Scientist: The target is the MobA-like NTP transferase domain-containing protein from an Acidobacteriota bacterium.

Target sequence: MNLPKAIGALLVGGFSTRMGRPKAEVQLGRLSLATRASDTLSVLSTEVILVGGEPIDDLQHRHLPDARKDAGPAAGIETALSNASIHVVVLALDLPFVPPELLLETLAVVDQGAIICAPRWEGRWHPLCATYSQAALGPLRQRLDRGVFDLYGLLDEIATPLETDVLQEVGKPTEILLNINTPKDLSLAKKLLSAKSQEHRGSRRIN

Starting minibinder: DRRRARDDASDRALIERLFDIIERALESGEPDEDRVDRQLEFAEDLLVNSGGNDPDRDRFDALMTRYEEIREERKRARER

This is the structural model for those sequences.
């Protein structure tokens, strides 16, 4: 079976960074957060589009500004769905450890009939590493039209959670769902990245 | 009796697509080594998690070998 077709939407806008620079330019190891997210989406998407924020010079993807001012990541998802005719796999750039397998699972669930599929871990939705079908656009738009910008209420109503045991098979949820919002988060991410490199060198890759 | 939606064929399709991406990067002759390193890590993790078959592991090994050859050629070119 071939992979289900999807557009990859990299959410690059919405929130001003607290790190004194745009998050898209923040480095984790030798790669920017934007490049890492782009490479992850590229593994399973027919096209990657950048949504919101400012264009990213280092990436050759089409950029779509949000149609709605100050409506957060929900506006980005609306923009992506409005500009696609197929499922949209969403990834925010501040989720550097989300593996392609997680996104493939959410895509497979949606391809089988779910409207939205997102991880739910310890009672929290993770809507920015998830798949949205075109059927999500109407309900999302209705909430945005009423000034309701959070995604949790929408997901409570119409999303299928990624099953907990499936999520845990993909990786350790506390690591793969790690969000980088502050310098402290970045410091933790750097430690995790270093530990993974030492693990690979210790087991097989060291010359 | 796993409840996951993706099947073994989807996992293999993901691995194959990743191999195609890596191969295309190596065809440039000037691959971004930081990105290829990460893509190879994705591929290795997928092989481990899916149980990978012998042809997939053979292709991975071939890509690793080809990548090392390119790195050695670039090293020699810089020394000239």
């Amino acid at each position: 079976m071939n992979l289900p077709k999807a557009i990859g939407a990299l959410l690059v806008g919405g929130f001003s960074t607290r790190m004194g620079r745009p998050k898209a330019e923040v480095q984790l190891g030798r790669l920017s957060l934007a490049t890492r997210a782009s490479d992850t989406l590229s593994v399973l998407s027919t096209e990657v589009i950048l949504v919101g924020g400012e264009p990213i010079d280092d990436l050759q993807h089409r950029h779509l500004p949000d149609a709605r001012k100050d409506a957060g990541p929900a506006a980005g998802i609306e923009t992506a769905l409005s500009n696609a005719s197929i499922h949209v796999v969403v990834l925010a750039l501040d989720l550097p450890f989300v593996p392609p397998e997680l996104l493939l699972e959410t895509l497979a669930v949606v391809d089988q009939g779910a409207i939205i599929c997102a991880p739910r871990w310890e009672g929290r939705w993770h809507p920015l590493c998830a798949t949205y079908s075109q059927a999500a656009l109407g309900p999302l738009r209705q909430r945005l039209d009423r000034g309701v910008f959070d995604l949790y209420g929408l997901l409570d109503e119409i999303a299928t959670p990624l099953e907990t045991d499936v999520l845990q098979e993909v990786g350790k949820p506390t690591e793969i769902l790690l969000n980088i919002n502050t310098p402290k988060d970045l410091s933790l991410a750097k430690k995790l990245l270093s530990a993974k490199s030492q693990e690979h060198r210790g087991s097989r890759r060291i010359n | 009796d796993r409840r996951r939606a993706r099947d073994d064929a989807s996992d293999r399709a993901l691995i194959e697509r990743l191999f195609d991406i890596i191969e295309r990067a190596l065809e440039s002759g000037e691959p971004d080594e930081d990105r290829v390193d990460r893509q190879l890590e994705f591929a290795e993790d997928l092989l481990v998690n899916s149980g990978g078959n012998d042809p997939d592991r053979d292709r991975f090994d071939a890509l690793m070998t080809r990548y090392e050859e390119i790195r050695e050629e670039r090293k020699r070119a810089r020394e000239r």

Colleague: All structures and binding outcomes here are computed, not measured.

Scientist: The first round is p.Arg3Glu + p.Arg6Met. In the binder's N-terminal loop, Arg3 grazes target Val166, while Arg6 contacts Leu104 and salt-bridges Glu105. What happens?

Colleague: This is expected to be a much weaker binder, with no reliable pose. Losing positive charge near target Glu105 may contribute.

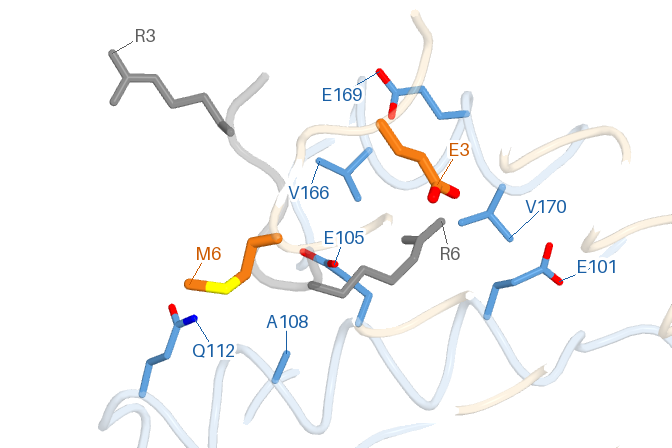
Swaps p.Arg3Glu + p.Arg6Met overlaid on the parent pose near target Glu105 and Val166, with old side chains gray, new ones orange and target residues blue. Only one of the repeated predictions is pictured each time, with dashes for its possible hydrogen bonds; the discussion ignores those that don't recur across predictions.

Scientist: And p.Arg2Lys + p.Leu46Val? Arg2 has no steady partner, and Leu46, in helix 2, rests against target Glu101.

Colleague: A stronger binder is expected, so this becomes the parent sequence. Lys2 stays free and Val46 still meets target Glu101, leaving the gain unexplained.

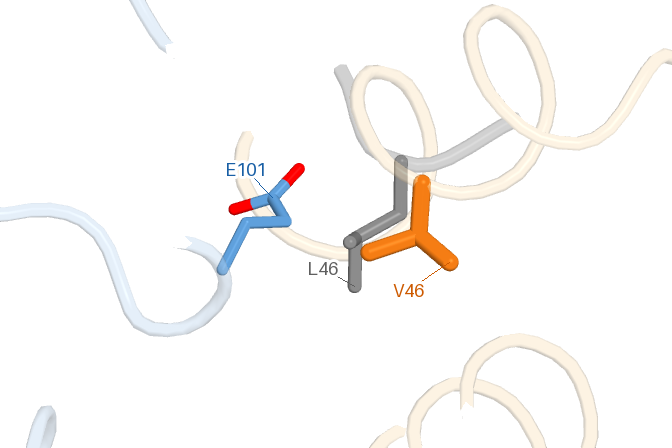
The p.Leu46Val swap beside target Glu101.

Scientist: What about p.Asp7Met + p.Asp61Asn, in the loop and helix 3? Neither aspartate steadily touches the target.

Colleague: Expect a much weaker binder. Asn61 hydrogen-bonds to target Ile206's backbone, but Met7 finds no partner and binder Ala5 loses target Glu105 and Ala108. A loosened loop may be responsible.

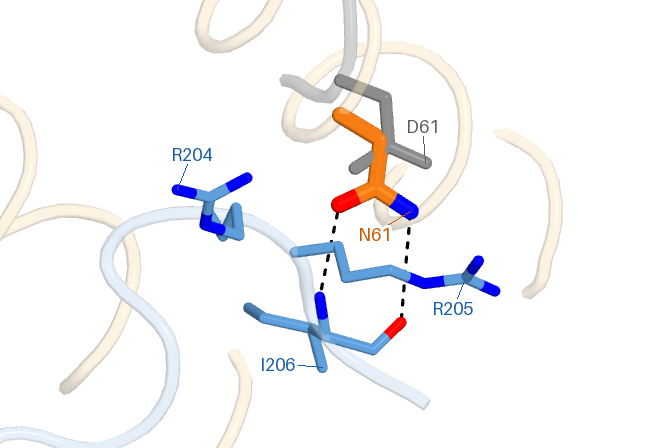
The p.Asp61Asn swap near target Arg204, Arg205 and Ile206.

Scientist: Next is p.Arg17Asn + p.Phe60Tyr + p.Asp61Asn. Arg17, in helix 1, contacts target Val43 and the Ser42 and Ser45 backbones, Phe60 brushes target Arg204, and Asp61 is free.

Colleague: This is expected to be a stronger binder, and all three join the parent sequence. Asn17 hydrogen-bonds to target Val43's backbone, while Tyr60 lies against target Ile206 and Asn61 bonds to its backbone. Holding the target's tail may help, though no swap earns individual credit.

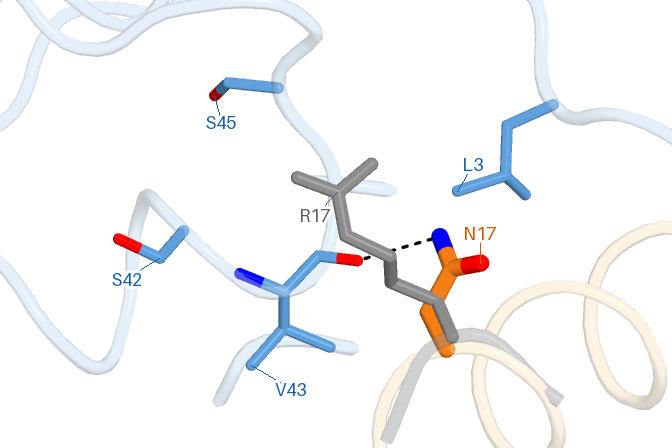
The p.Arg17Asn swap near target Ser42, Val43 and Ser45.

Scientist: How about p.Ile21Met + p.Leu40Lys? Ile21 touches target Val43, and Leu40 has no lasting contact.

Colleague: It is expected to be a weaker binder. Met21 reaches target Ser42 as well as Val43, and Lys40 stays free. Lost contacts with target Ser203 and Arg204 may outweigh that addition.

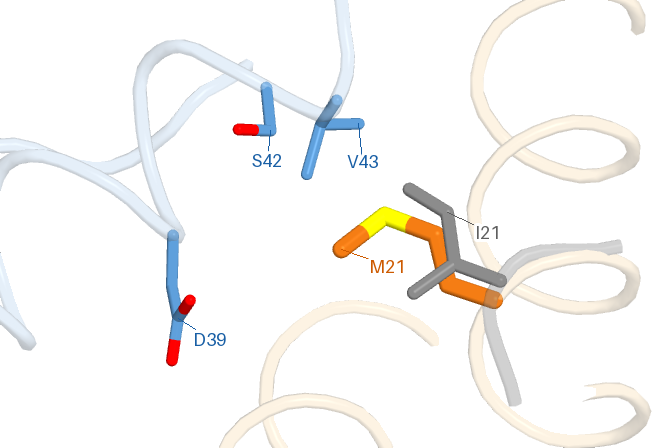
The p.Ile21Met swap near target Ser42 and Val43.

Scientist: And p.Arg4Met + p.Arg6Lys + p.Leu14Ala? The arginines contact target Val166 and Glu105 respectively, and Leu14 nestles among target Val43, Pro100 and Leu104.

Colleague: A much weaker binder is expected, without a dependable pose. Alanine is probably too small for that hydrophobic patch, although the loop swaps could also hurt.

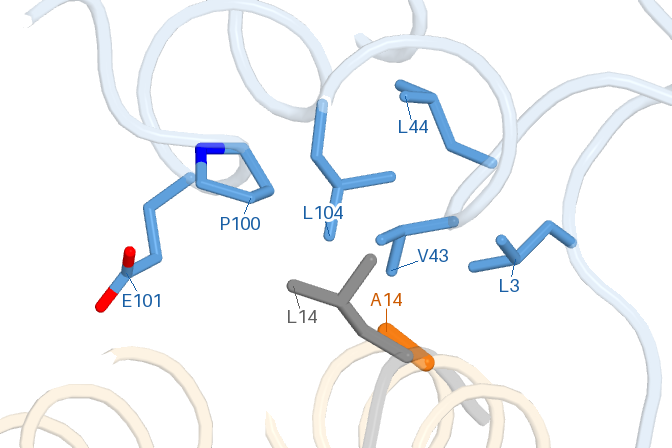
The p.Leu14Ala swap overlaid on the parent pose near target Val43, Pro100 and Leu104.

Scientist: Consider p.Asp7Met + p.Glu44Arg. Asp7 is free, while Glu44 touches target His200 and Ile206 and hydrogen-bonds to Ser203.

Colleague: That is expected to be a much weaker binder. The pose shifts, Arg44 lies against target Arg204 and Ile206, and binder Ala5 loses contacts. Adjacent positive charges or the disturbed loop could explain it.

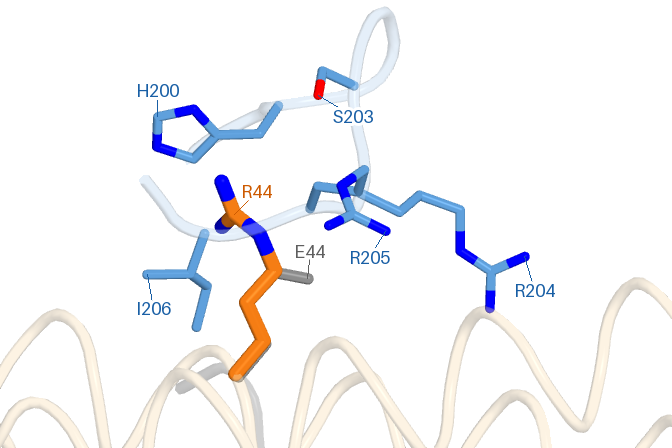
The p.Glu44Arg swap near target Ser203, Arg204 and Ile206, with the parent overlaid on the new pose.

Scientist: What of p.Asp1Met + p.Asp7Met? Neither loop aspartate has a steady partner.

Colleague: Expect a weaker binder. Neither methionine engages, and binder Ala5 loses target Glu105, Ala108 and Val109. Ala5 slips in all three Met7 variants, suggesting that Asp7 supports the loop indirectly.

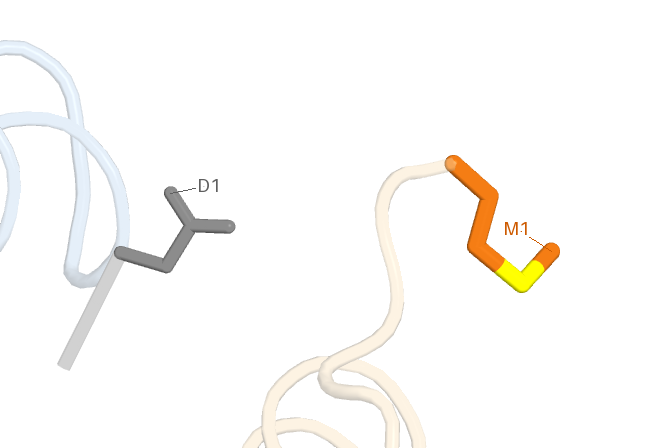
The p.Asp1Met swap, with the parent overlaid on the new pose and no target residue nearby.

Scientist: Then p.Ala5Thr + p.Leu18Met + p.Arg35Asn? Ala5's backbone bonds to target Glu105 and Gln112, Leu18 meets target Val43, and Arg35 salt-bridges target Asp39.

Colleague: The expectation is a much weaker binder. Thr5 stays engaged, but Met18 only skims target Val43 and Asn35 loses contact. Short, neutral asparagine cannot replace the salt bridge, a likely cost.

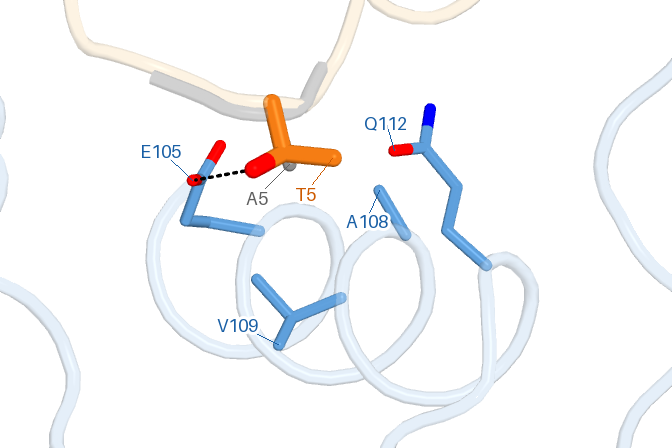
The p.Ala5Thr swap near target Glu105, Ala108, Val109 and Gln112.

Scientist: And p.Ala9Val + p.Asn49Leu + p.Met64Gln? Ala9 touches target Met1, Asn49 hydrogen-bonds to target Glu101, and Met64 leans on target Arg204.

Colleague: This is expected to be a much weaker binder. Val9 disengages, Leu49 touches Glu101 without the hydrogen bond, and Gln64 hardly reaches Arg204. Losses across all three helices probably add up.

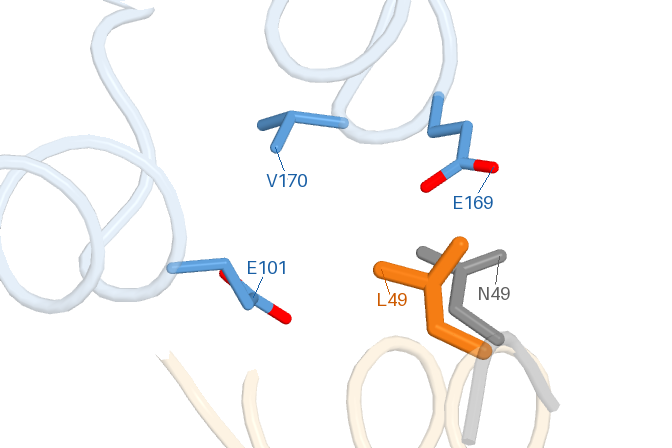
The p.Asn49Leu swap near target Glu101.

Scientist: What about p.Arg4Lys + p.Leu18Ile, where the old residues contact target Val166 and Val43 respectively?

Colleague: Predicted binding is about the same, so the parent sequence stays. Both contacts persist, presumably because each swap preserves its side chain's character.

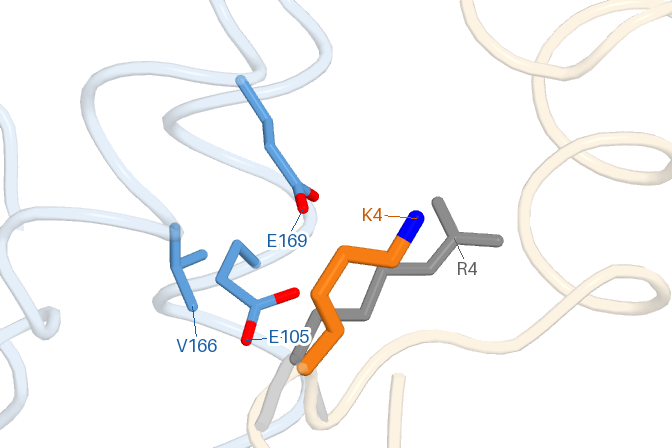
The p.Arg4Lys swap near target Val166.

Scientist: Now p.Gln39Phe + p.Asn49Arg. Binder Gln39 grazes target Asp39, and Asn49 bonds to target Glu101.

Colleague: A comparable binder is expected, and neither swap is kept. Phe39 lies against target Asp39 and Val43, while Arg49 salt-bridges target Glu101 and bonds to Val170's backbone. Extra contacts need not improve predicted binding.

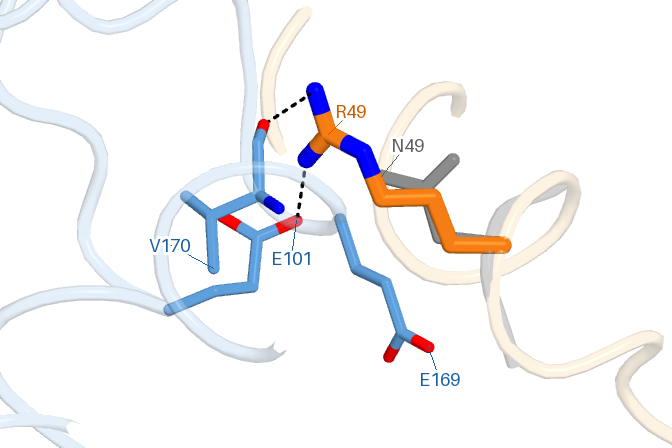
The p.Asn49Arg swap near target Glu101 and Val170.

Scientist: How does p.Ile21Val + p.Phe42Leu fare? Ile21 meets target Val43, and Phe42 covers target Pro100.

Colleague: It is expected to be a weaker binder. Leu42 keeps Pro100, but Val21 loses Val43, perhaps because valine is too short.

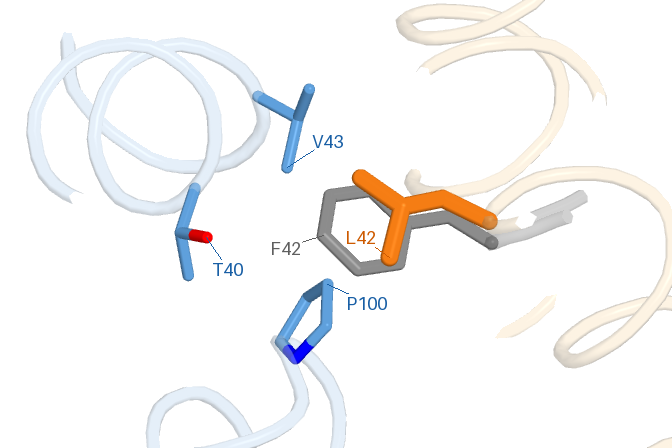
The p.Phe42Leu swap near target Thr40, Val43 and Pro100.

Scientist: And p.Ser10Asp + p.Asp37Glu + p.Phe42Leu? Ser10 touches target Leu104, Asp37 is free, and Phe42 sits on target Pro100.

Colleague: Expected binding is essentially unchanged, and the parent sequence stands. Asp10 meets target Leu3, Glu37 stays free, and Leu42 skims Pro100. Leu42 seems tolerable here, which points tentatively to Val21 in the previous round.

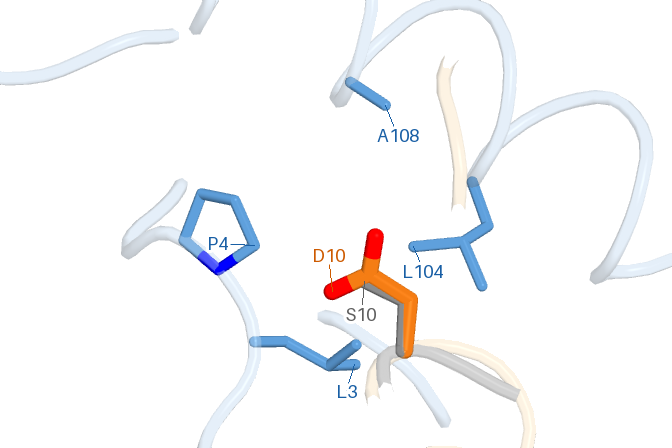
The p.Ser10Asp swap near target Leu3 and Leu104.

Scientist: Take p.Ala5Ser + p.Arg6His. Together, the old residues contact target Leu104, Glu105, Ala108, Val109 and Gln112.

Colleague: A weaker binder is expected. Neither replacement holds the target steadily. Histidine, shorter and mostly neutral, is probably a poor substitute in the salt bridge.

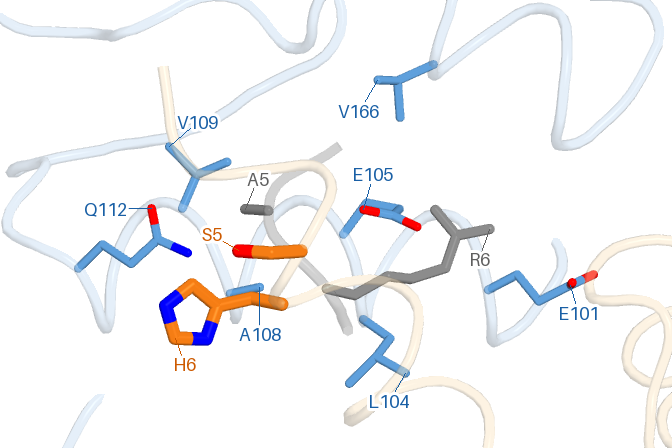
Swaps p.Ala5Ser + p.Arg6His near target Glu105, Ala108 and Gln112.

Scientist: What about p.Ala5Glu + p.Glu41Ser? Ala5 sits against target Ala108 and Val109, and Glu41 contacts target His200.

Colleague: Expect a weaker binder. Both new residues disengage, and binder Arg6 loses contacts too. Glutamate may be too bulky and too negative beside target Glu105.

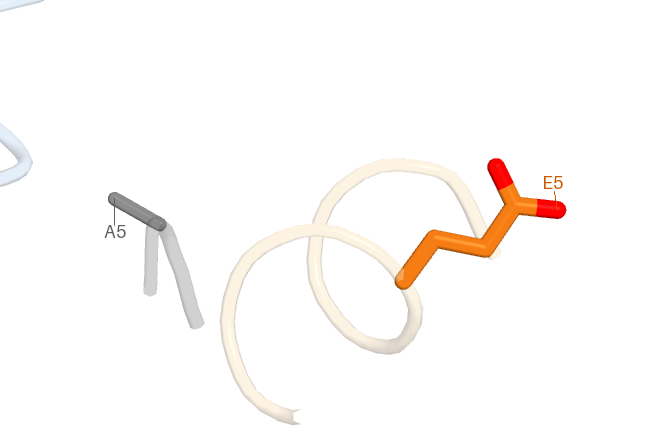
The p.Ala5Glu swap, with the parent overlaid on the new pose and no target residue nearby.

Scientist: And p.Leu14Asn + p.Glu41Asp? Leu14 occupies the target's Val43, Pro100 and Leu104 patch, while Glu41 meets target His200.

Colleague: This is expected to be a much weaker binder, with no trustworthy pose. Polar asparagine likely suits that patch badly, though Asp41 may contribute.

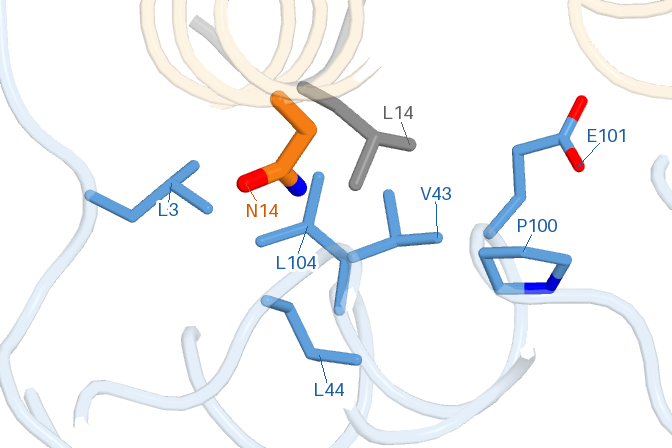
The p.Leu14Asn swap overlaid on the parent pose near target Val43, Pro100 and Leu104.

Scientist: How about p.Arg3Trp + p.Arg6Trp + p.Asp45His? Arg3 brushes target Val166, while Arg6 and Asp45 salt-bridge target Glu105 and Lys196 respectively.

Colleague: A much weaker binder is expected, and its placement is uncertain. Trading both salt bridges for bulky rings is a plausible cause.

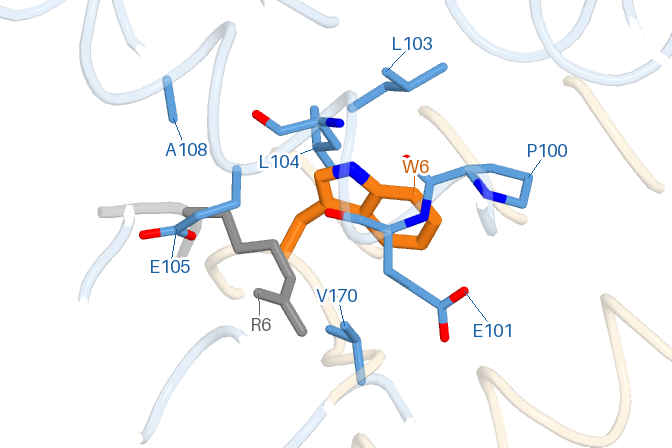
The p.Arg6Trp swap overlaid on the parent pose near target Leu104 and Glu105.

Scientist: Which design comes out best?

Colleague: The one carrying p.Arg2Lys + p.Arg17Asn + p.Leu46Val + p.Phe60Tyr + p.Asp61Asn, expected to be a much stronger binder than the start.

Final sequence: DKRRARDDASDRALIENLFDIIERALESGEPDEDRVDRQLEFAEDVLVNSGGNDPDRDRYNALMTRYEEIREERKRARER

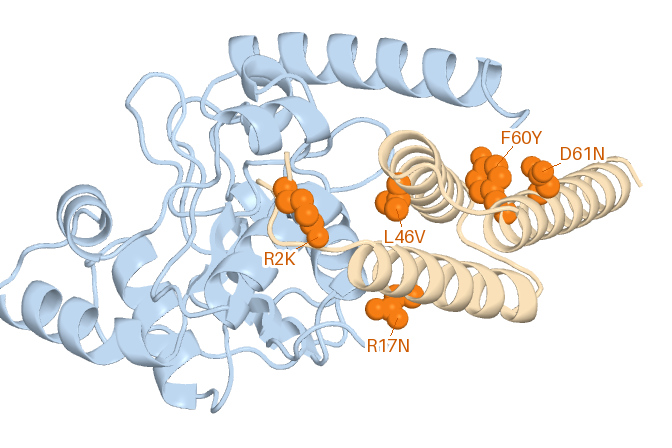
The final complex, with the target pale blue, the binder pale orange and changed side chains as orange spheres.

Scientist: So what does this target want?

Colleague: The predictions favor a binder loop with small Ala5 against target Ala108 and Val109, Arg6 paired with target Glu105, and Asp7 retained. In helix 1, they favor hydrophobic side chains at 14, 18 and 21 around target Val43. In helix 2, Arg35 and Asp45 complement target Asp39 and Lys196, while Glu44, with helix 3's Tyr60 and Asn61, holds the target's tail around Ile206.

They disfavor a small or polar residue at binder position 14, glutamate at 5, methionine at 7, arginine at 44 and replacing Arg6. Since the swaps come in groups, each of these preferences remains an inference.